User: The target is a protein-tyrosine-phosphatase from Bacillales: MIDIHCHILNGIDDGPKTLEDSLQMAKQAVEQGFTDIIATPHHLKGQFSNPGDAVKRQVEHFNERLAKENIALTVHPGQEVRIHGEMLEGLANGSVLTLAGTKYILIEFPTESIPLFTQELFLICK
The starting minibinder is: SSHSEKVNPDDPEAVAEALKNNGKSKEYQDALAKQMAKELSKLLGRPEKEVEESLKKPFAKMAKEGKSDNFKFAIEILQ

Backbone model:
């Protein structure tokens, strides 16, 4: 299985506080049959600010630790980005990440102000 | 007719409206899994169909989370 939405990186959002907690999450994910996780820390939600280069560095360090601990999981860089006016500028300068370097971005919307998605958005983007 | 139109990525309200509907549809979840598997299969060195099947439960989970507190969605950026 591949998880595309996971707060697995420690100390940067409302996910795990410690590296030990992040490693426990990784072990549990492997036990559940995950081989890959896209790390999606909050970016620009409240006080959380996790720009793309910082996320990539922490993912690199976490994968090094997973290898050292013999945990058979690969973590990929991503973000859960709160919708904001500068998103395209952020994508161009790398502060906003797509999911694992794909053309897809995980965007968070406020529930009260967000209309429903349409199916044809994905087909149009093809 | 309205939800079949292309979304301007420079219009945040139009993007939000279009993306909200996708969070509830199994057809969109399955379409997203198929599309994202084309890219992830190359990155992971795995068969596209295996990657597609591996994404279906995670997309269903994400769509369910979007209904309760906020909604979250993967979108292709058109610029």
């Amino acid at each position: 299985m591949i998880d595309i939405h996971c707060h697995i990186l420690n100390g940067i959002d409302d996910g795990p506080k410690t590296l030990e907690d992040s490693l426990q999450m990784a072990k549990q994910a492997v036990e559940q049959g995950f081989t890959d996780i896209i790390a999606t820390p909050h970016h620009l939600k409240g006080q959380f600010s996790n720009p793309g280069d910082a996320v990539k560095r922490q993912v690199e360090h976490f994968n090094e630790r997973l290898a050292k601990e013999n945990i058979a999981l690969t973590v990929h860089p991503g973000q859960e980005v709160r919708i904001h006016g500068e998103m395209l500028e952020g994508l161009a300068n790398g502060s906003v990440l797509t999911l694992a370097g794909t053309k897809y971005i995980l965007i968070e919307f406020p529930t009260e102000s967000i209309p429903l998605f349409t199916q044809e958005l994905f087909l149009i983007c093809k | 007719s309205s939800h079949s139109e292309k979304v301007n990525p420079d219009d945040p309200e139009a993007v939000a409206e279009a993306l909200k509907n996708n969070g509830k549809s199994k057809e969109y979840q399955d379409a997203l899994a198929k599309q994202m598997a084309k890219e992830l299969s190359k990155l992971l060195g795995r068969p596209e169909k295996e990657v597609e099947e591996s994404l279906k439960k995670p997309f269903a989970k994400m769509a369910k989370e979007g209904k309760s507190d906020n909604f979250k969605f993967a979108i292709e950026i058109l610029q």
Where is the site?

Reply: It takes in the target's Y104 to P110 strand, its N-terminus, neighbouring strands and loops, and helix residues such as L91 and F122. All structures and binding effects here are computed estimates, not measurements.

User: Does binding rise after P9S in the binder?

Reply: No, it is predicted to stay flat. Neither this loop variant nor the starting design settles reliably on the target, so there are no contacts to interpret.

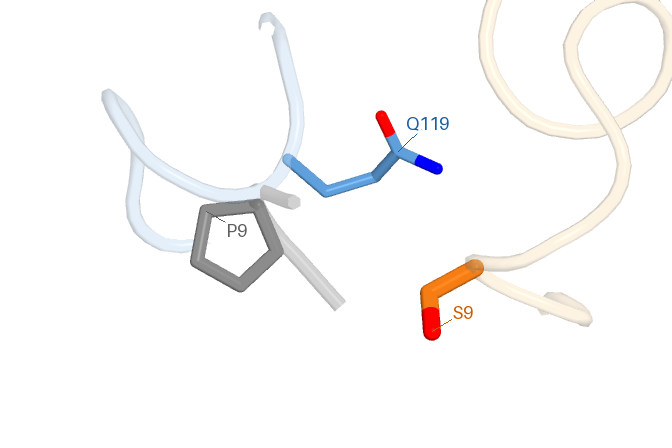
P9S near target Q119, with the old binder overlaid on the new pose, the old side chain gray, the new one orange and target residues blue. Only one of the repeated predictions is pictured each time, with dashes for its possible hydrogen bonds; the discussion ignores those that don't recur across predictions.

User: Which way does E27G shift affinity?

Reply: Neither way; predicted affinity is about the same. Helix 2 loses a charge, and the binder's placement stays uncertain.

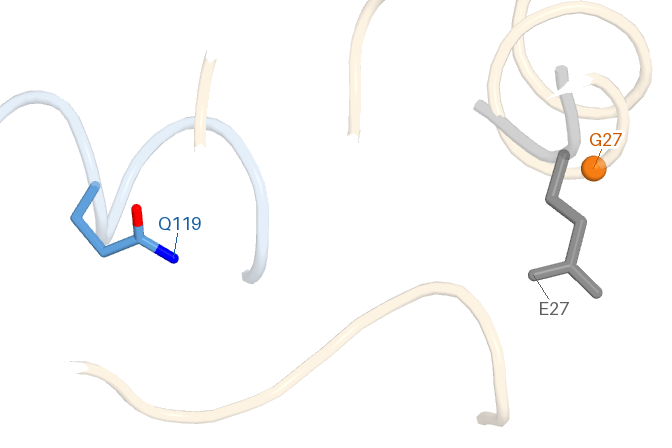
E27G with target Q119.

User: Is binding preserved in the H3Y variant?

Reply: The prediction is essentially unchanged. With either ring in this N-terminal loop, no dependable pose emerges.

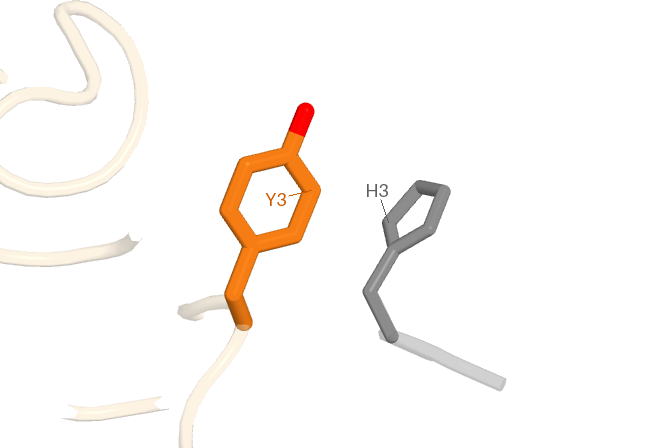
H3Y, with the old binder overlaid and no target residue near enough to draw.

User: Any binding penalty from E39L?

Reply: Yes, a predicted penalty. Both versions of this helix 2 position leave the pose uncertain, so contacts cannot explain it.

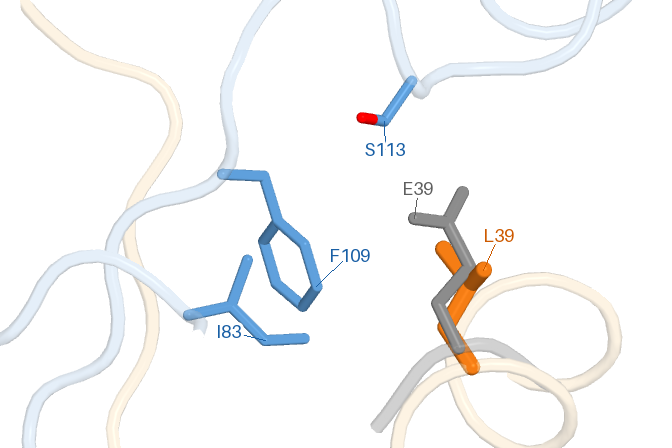
E39L, with the old binder overlaid, near target I83, F109 and S113.

User: What's the verdict on I75F?

Reply: Neutral in the prediction. A larger hydrophobic residue on the binder's strand still yields no trustworthy pose, so the starting sequence remains the working design.

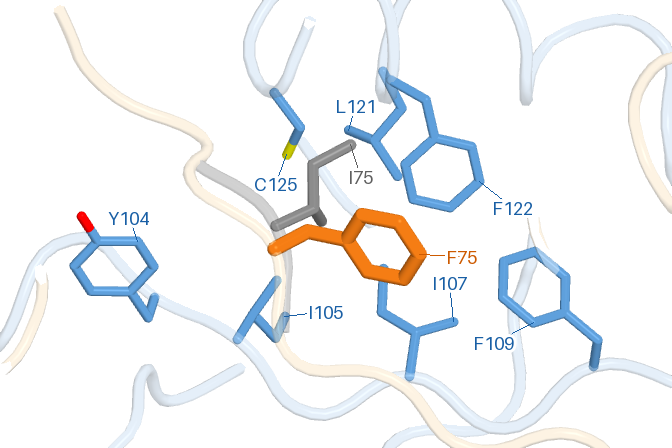
I75F with target I105, I107 and F122.

User: Verdict on N70S?

Reply: Beneficial for predicted binding, and a credible pose appears. S70, on the binder's strand, packs and hydrogen-bonds against target E108, while its backbone bonds to T111. The small hydroxyl side chain may fit beside the glutamate better than asparagine's amide. N70S joins the working design.

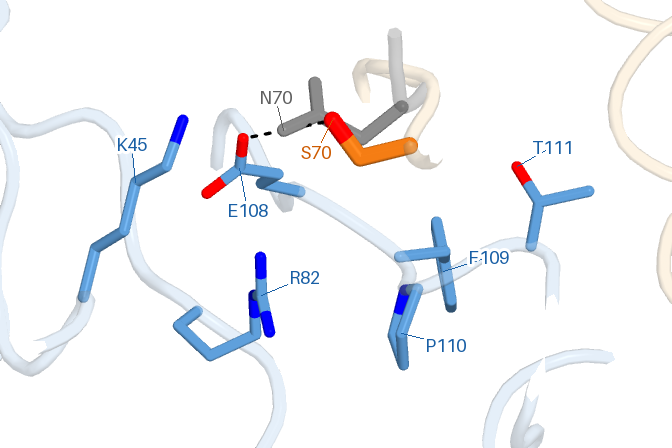
N70S with target E108, F109 and T111.

User: Does binding rise after I77D?

Reply: No, predicted binding falls sharply. I77, just beyond the binder's strand, rests against target L91, K103 and I105 and pairs backbones with K103. Aspartate leaves no reliable pose, probably because a charge is costly to bury in that largely hydrophobic patch.

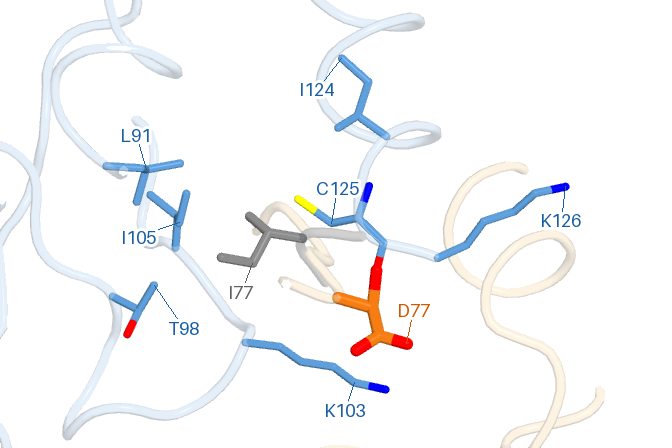
I77D with target L91, K103 and I105.

User: Which way does P58Q shift affinity?

Reply: Upward, by a large predicted margin. In helix 3, proline touches target I2; glutamine instead lies against D3 and I4 and hydrogen-bonds to the I4 backbone. Removing proline may also steady the helix. Binder L43, L44 and R46 gain contacts with target T102, H76 and T35 respectively, while E39, L55 and M62 lose some packing. The working design takes P58Q.

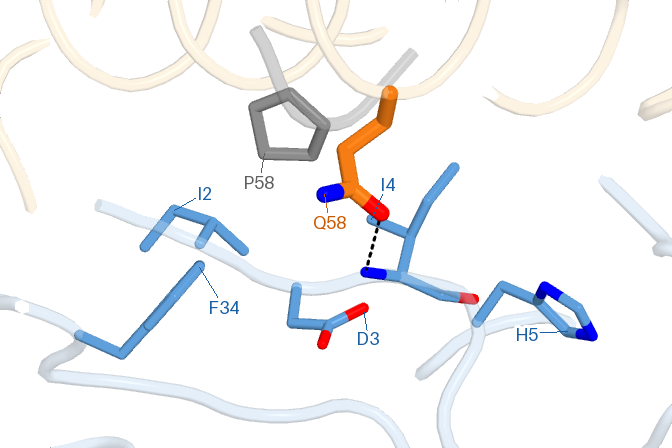
P58Q with target I2, D3 and I4.

User: Is binding preserved with E39L on this background?

Reply: No, predicted binding is greatly reduced. E39 sits against target T102 and hydrogen-bonds to the K103 backbone; with leucine, the pose becomes unreliable. Leucine's side chain cannot make that bond, a plausible cause here, though the same substitution also fares worse before any clear pose exists.

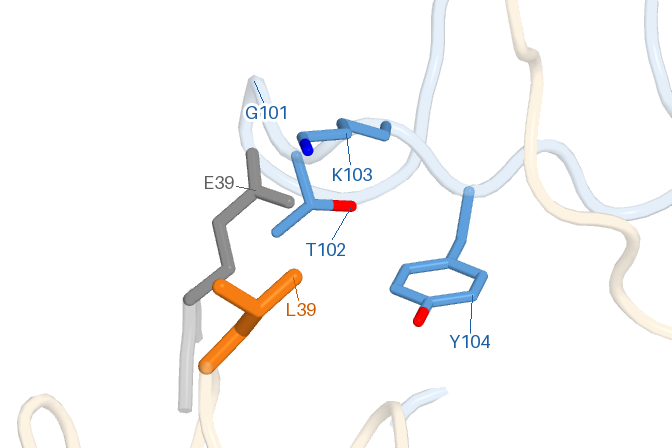
E39L with target T102, K103 and Y104.

User: Any binding penalty from L78M?

Reply: None is predicted, and no bonus either. Near the binder's C-terminus, leucine packs against target L123, whereas methionine only grazes L123, I124 and C125. That packing seems to matter little, and leucine stays.

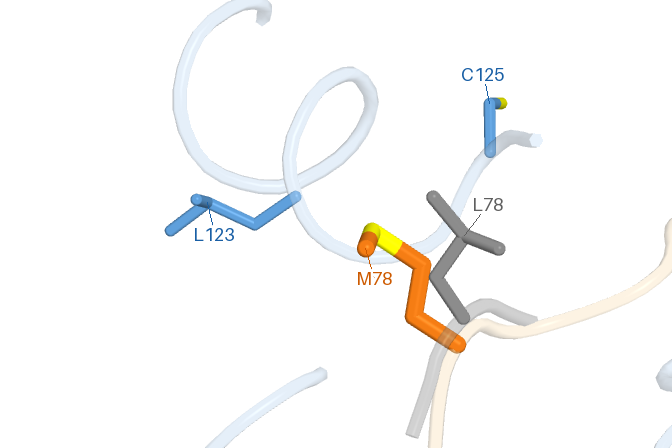
L78M with target L123 and C125.

User: What's the verdict on F73V with E76D?

Reply: Neutral, with predicted binding unchanged. Both strand positions keep their roles: V73 pairs backbones with target I107 and touches F109, and D76 retains the K103 salt bridge and Y104 packing. Small gains and losses occur elsewhere. The shorter side chains appear adequate, but are not adopted.

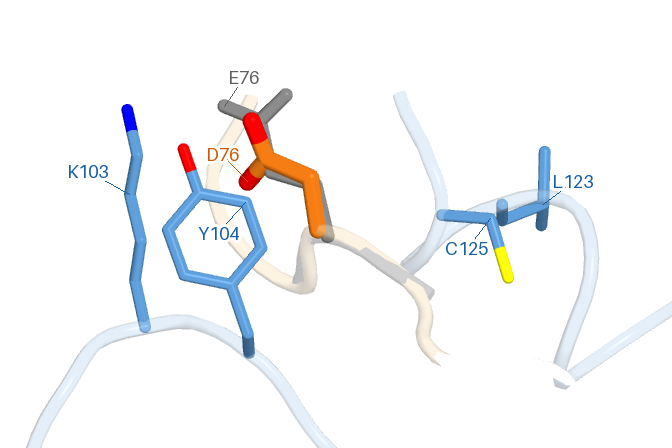
E76D, from the F73V and E76D variant, with target K103 and Y104.

User: Verdict on E76W?

Reply: Neutral in the prediction. The K103 salt bridge disappears and the pose shifts, putting tryptophan among hydrophobic target residues including L91, I105, I107 and F122, with backbone pairing to I105. Binder K72 gains pairing with F109, but S70 loses its bond to E108. Gains and losses may cancel, and E76 stays.

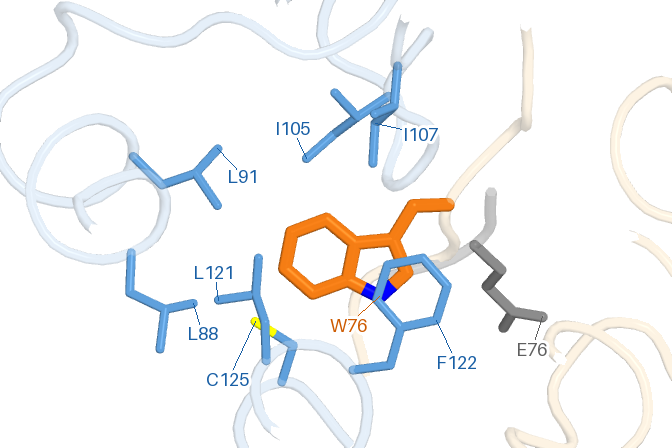
E76W with target L91, I105, I107 and F122.

User: Does binding rise after D10N with L43Q?

Reply: Yes, it is predicted to rise. Loop residue D10 only brushes target Q119, and N10 has no lasting contact. In helix 2, L43 packs against T102, while Q43 just skims A100 to T102. These lighter contacts do not explain the gain, and neither substitution can be credited alone. Both enter the working design.

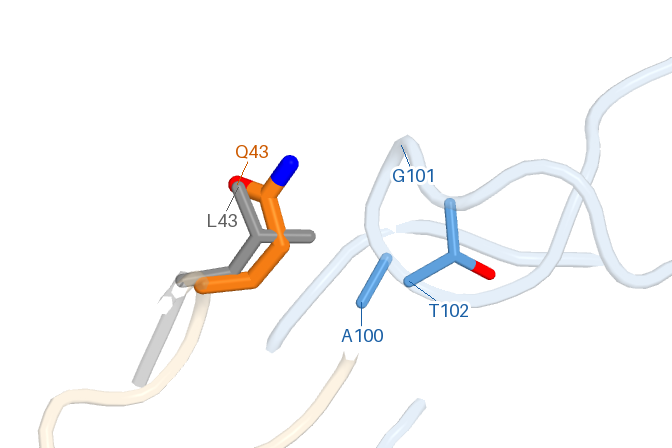
L43Q, from the D10N and L43Q variant, with target A100, G101 and T102.

User: Which way do D69F and L78F together shift affinity?

Reply: Downward; predicted affinity drops. In the loop before the binder's strand, F69 keeps a hydrogen bond to target T111 but loses the backbone pairing that D69 makes there. L78 by now touches C125 and K126, and F78 keeps only C125. The pose shifts, costing binder M36, Q58 and S68 contacts, although Q58 gains a bond to the target's I2 backbone. Either bulky ring, or both, could be responsible.

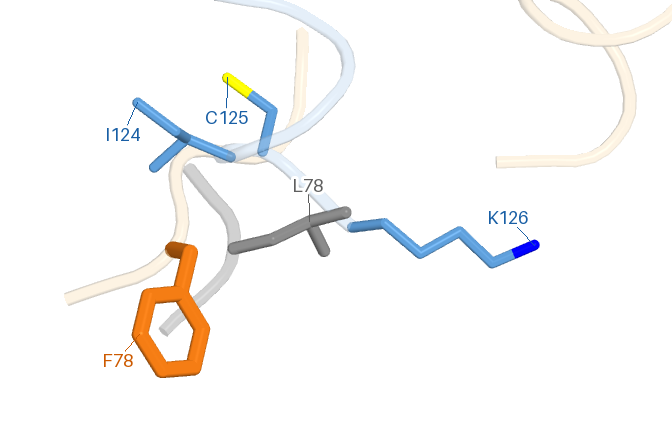
L78F, from the D69F and L78F variant, with target C125 and K126.

User: Is binding preserved in the L19Y variant?

Reply: Yes, essentially preserved in the prediction. In helix 1, leucine contacts target F109; tyrosine reaches F122 instead and hydrogen-bonds to the K126 backbone. Binder P12 and E13 also gain contacts, but with no net benefit, so L19 stays.

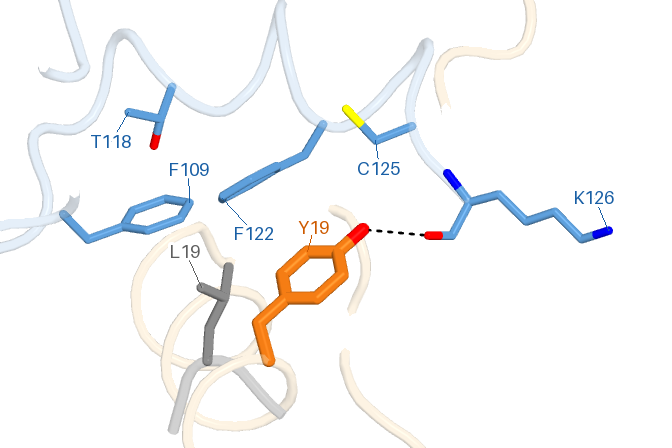
L19Y with target F109, F122 and K126.

User: Any binding penalty from L44Q?

Reply: Yes, a large predicted penalty. Both side chains, in helix 2, touch target I2, D36 and H76, but a polar amide probably suits the spot beside I2 less well than leucine. Binder Q35, L40 and S54 also lose contacts with Y104, I38 and I2 respectively, which gains in helix 1 evidently do not offset. L44 stays.

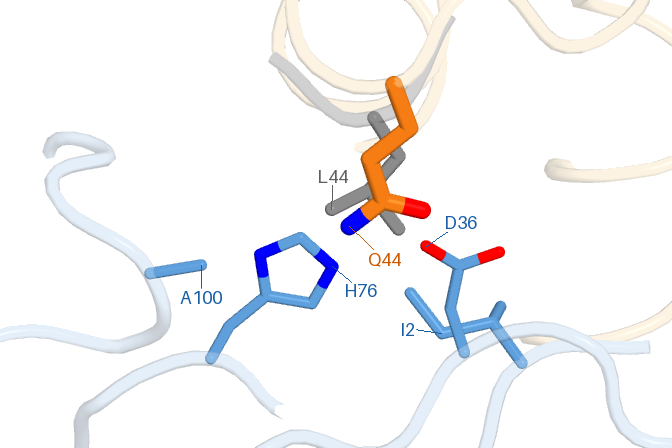
L44Q with target I2, D36 and H76.

User: Which design comes out best?

Reply: The one carrying N70S, P58Q, D10N and L43Q, which has a confidently modelled interface and far better predicted binding than the start: SSHSEKVNPNDPEAVAEALKNNGKSKEYQDALAKQMAKELSKQLGRPEKEVEESLKKQFAKMAKEGKSDSFKFAIEILQ

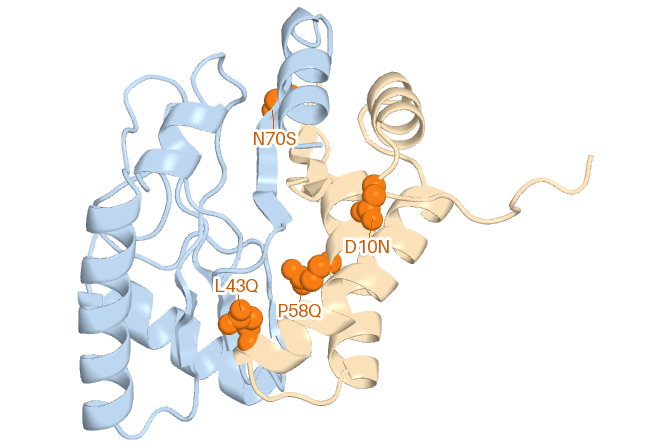
The final complex, with the target pale blue, the binder pale orange and the side chains that differ from the start as orange spheres.

User: What does this target want from a binder?

Reply: The predictions favor a strand that pairs with the target's backbone, with binder F71, F73, I75 and I77 meeting target F109, I107, I105 and K103. They favor serine at 70 beside target E108 and a hydrophobic side chain at 77 against L91 and I105.

On the binder's helices, they favor glutamate at 39 and glutamine at 58, each hydrogen-bonding to target backbone, and leucine at 44 against target I2. N10 and Q43 are favored as a pair, for unclear reasons.

Binder positions 19, 73 and 76 tolerate the alternatives tried, as does 78 with methionine. The predictions argue against aspartate at 77, glutamine at 44, leucine at 39, proline at 58, and phenylalanines at 69 and 78 together.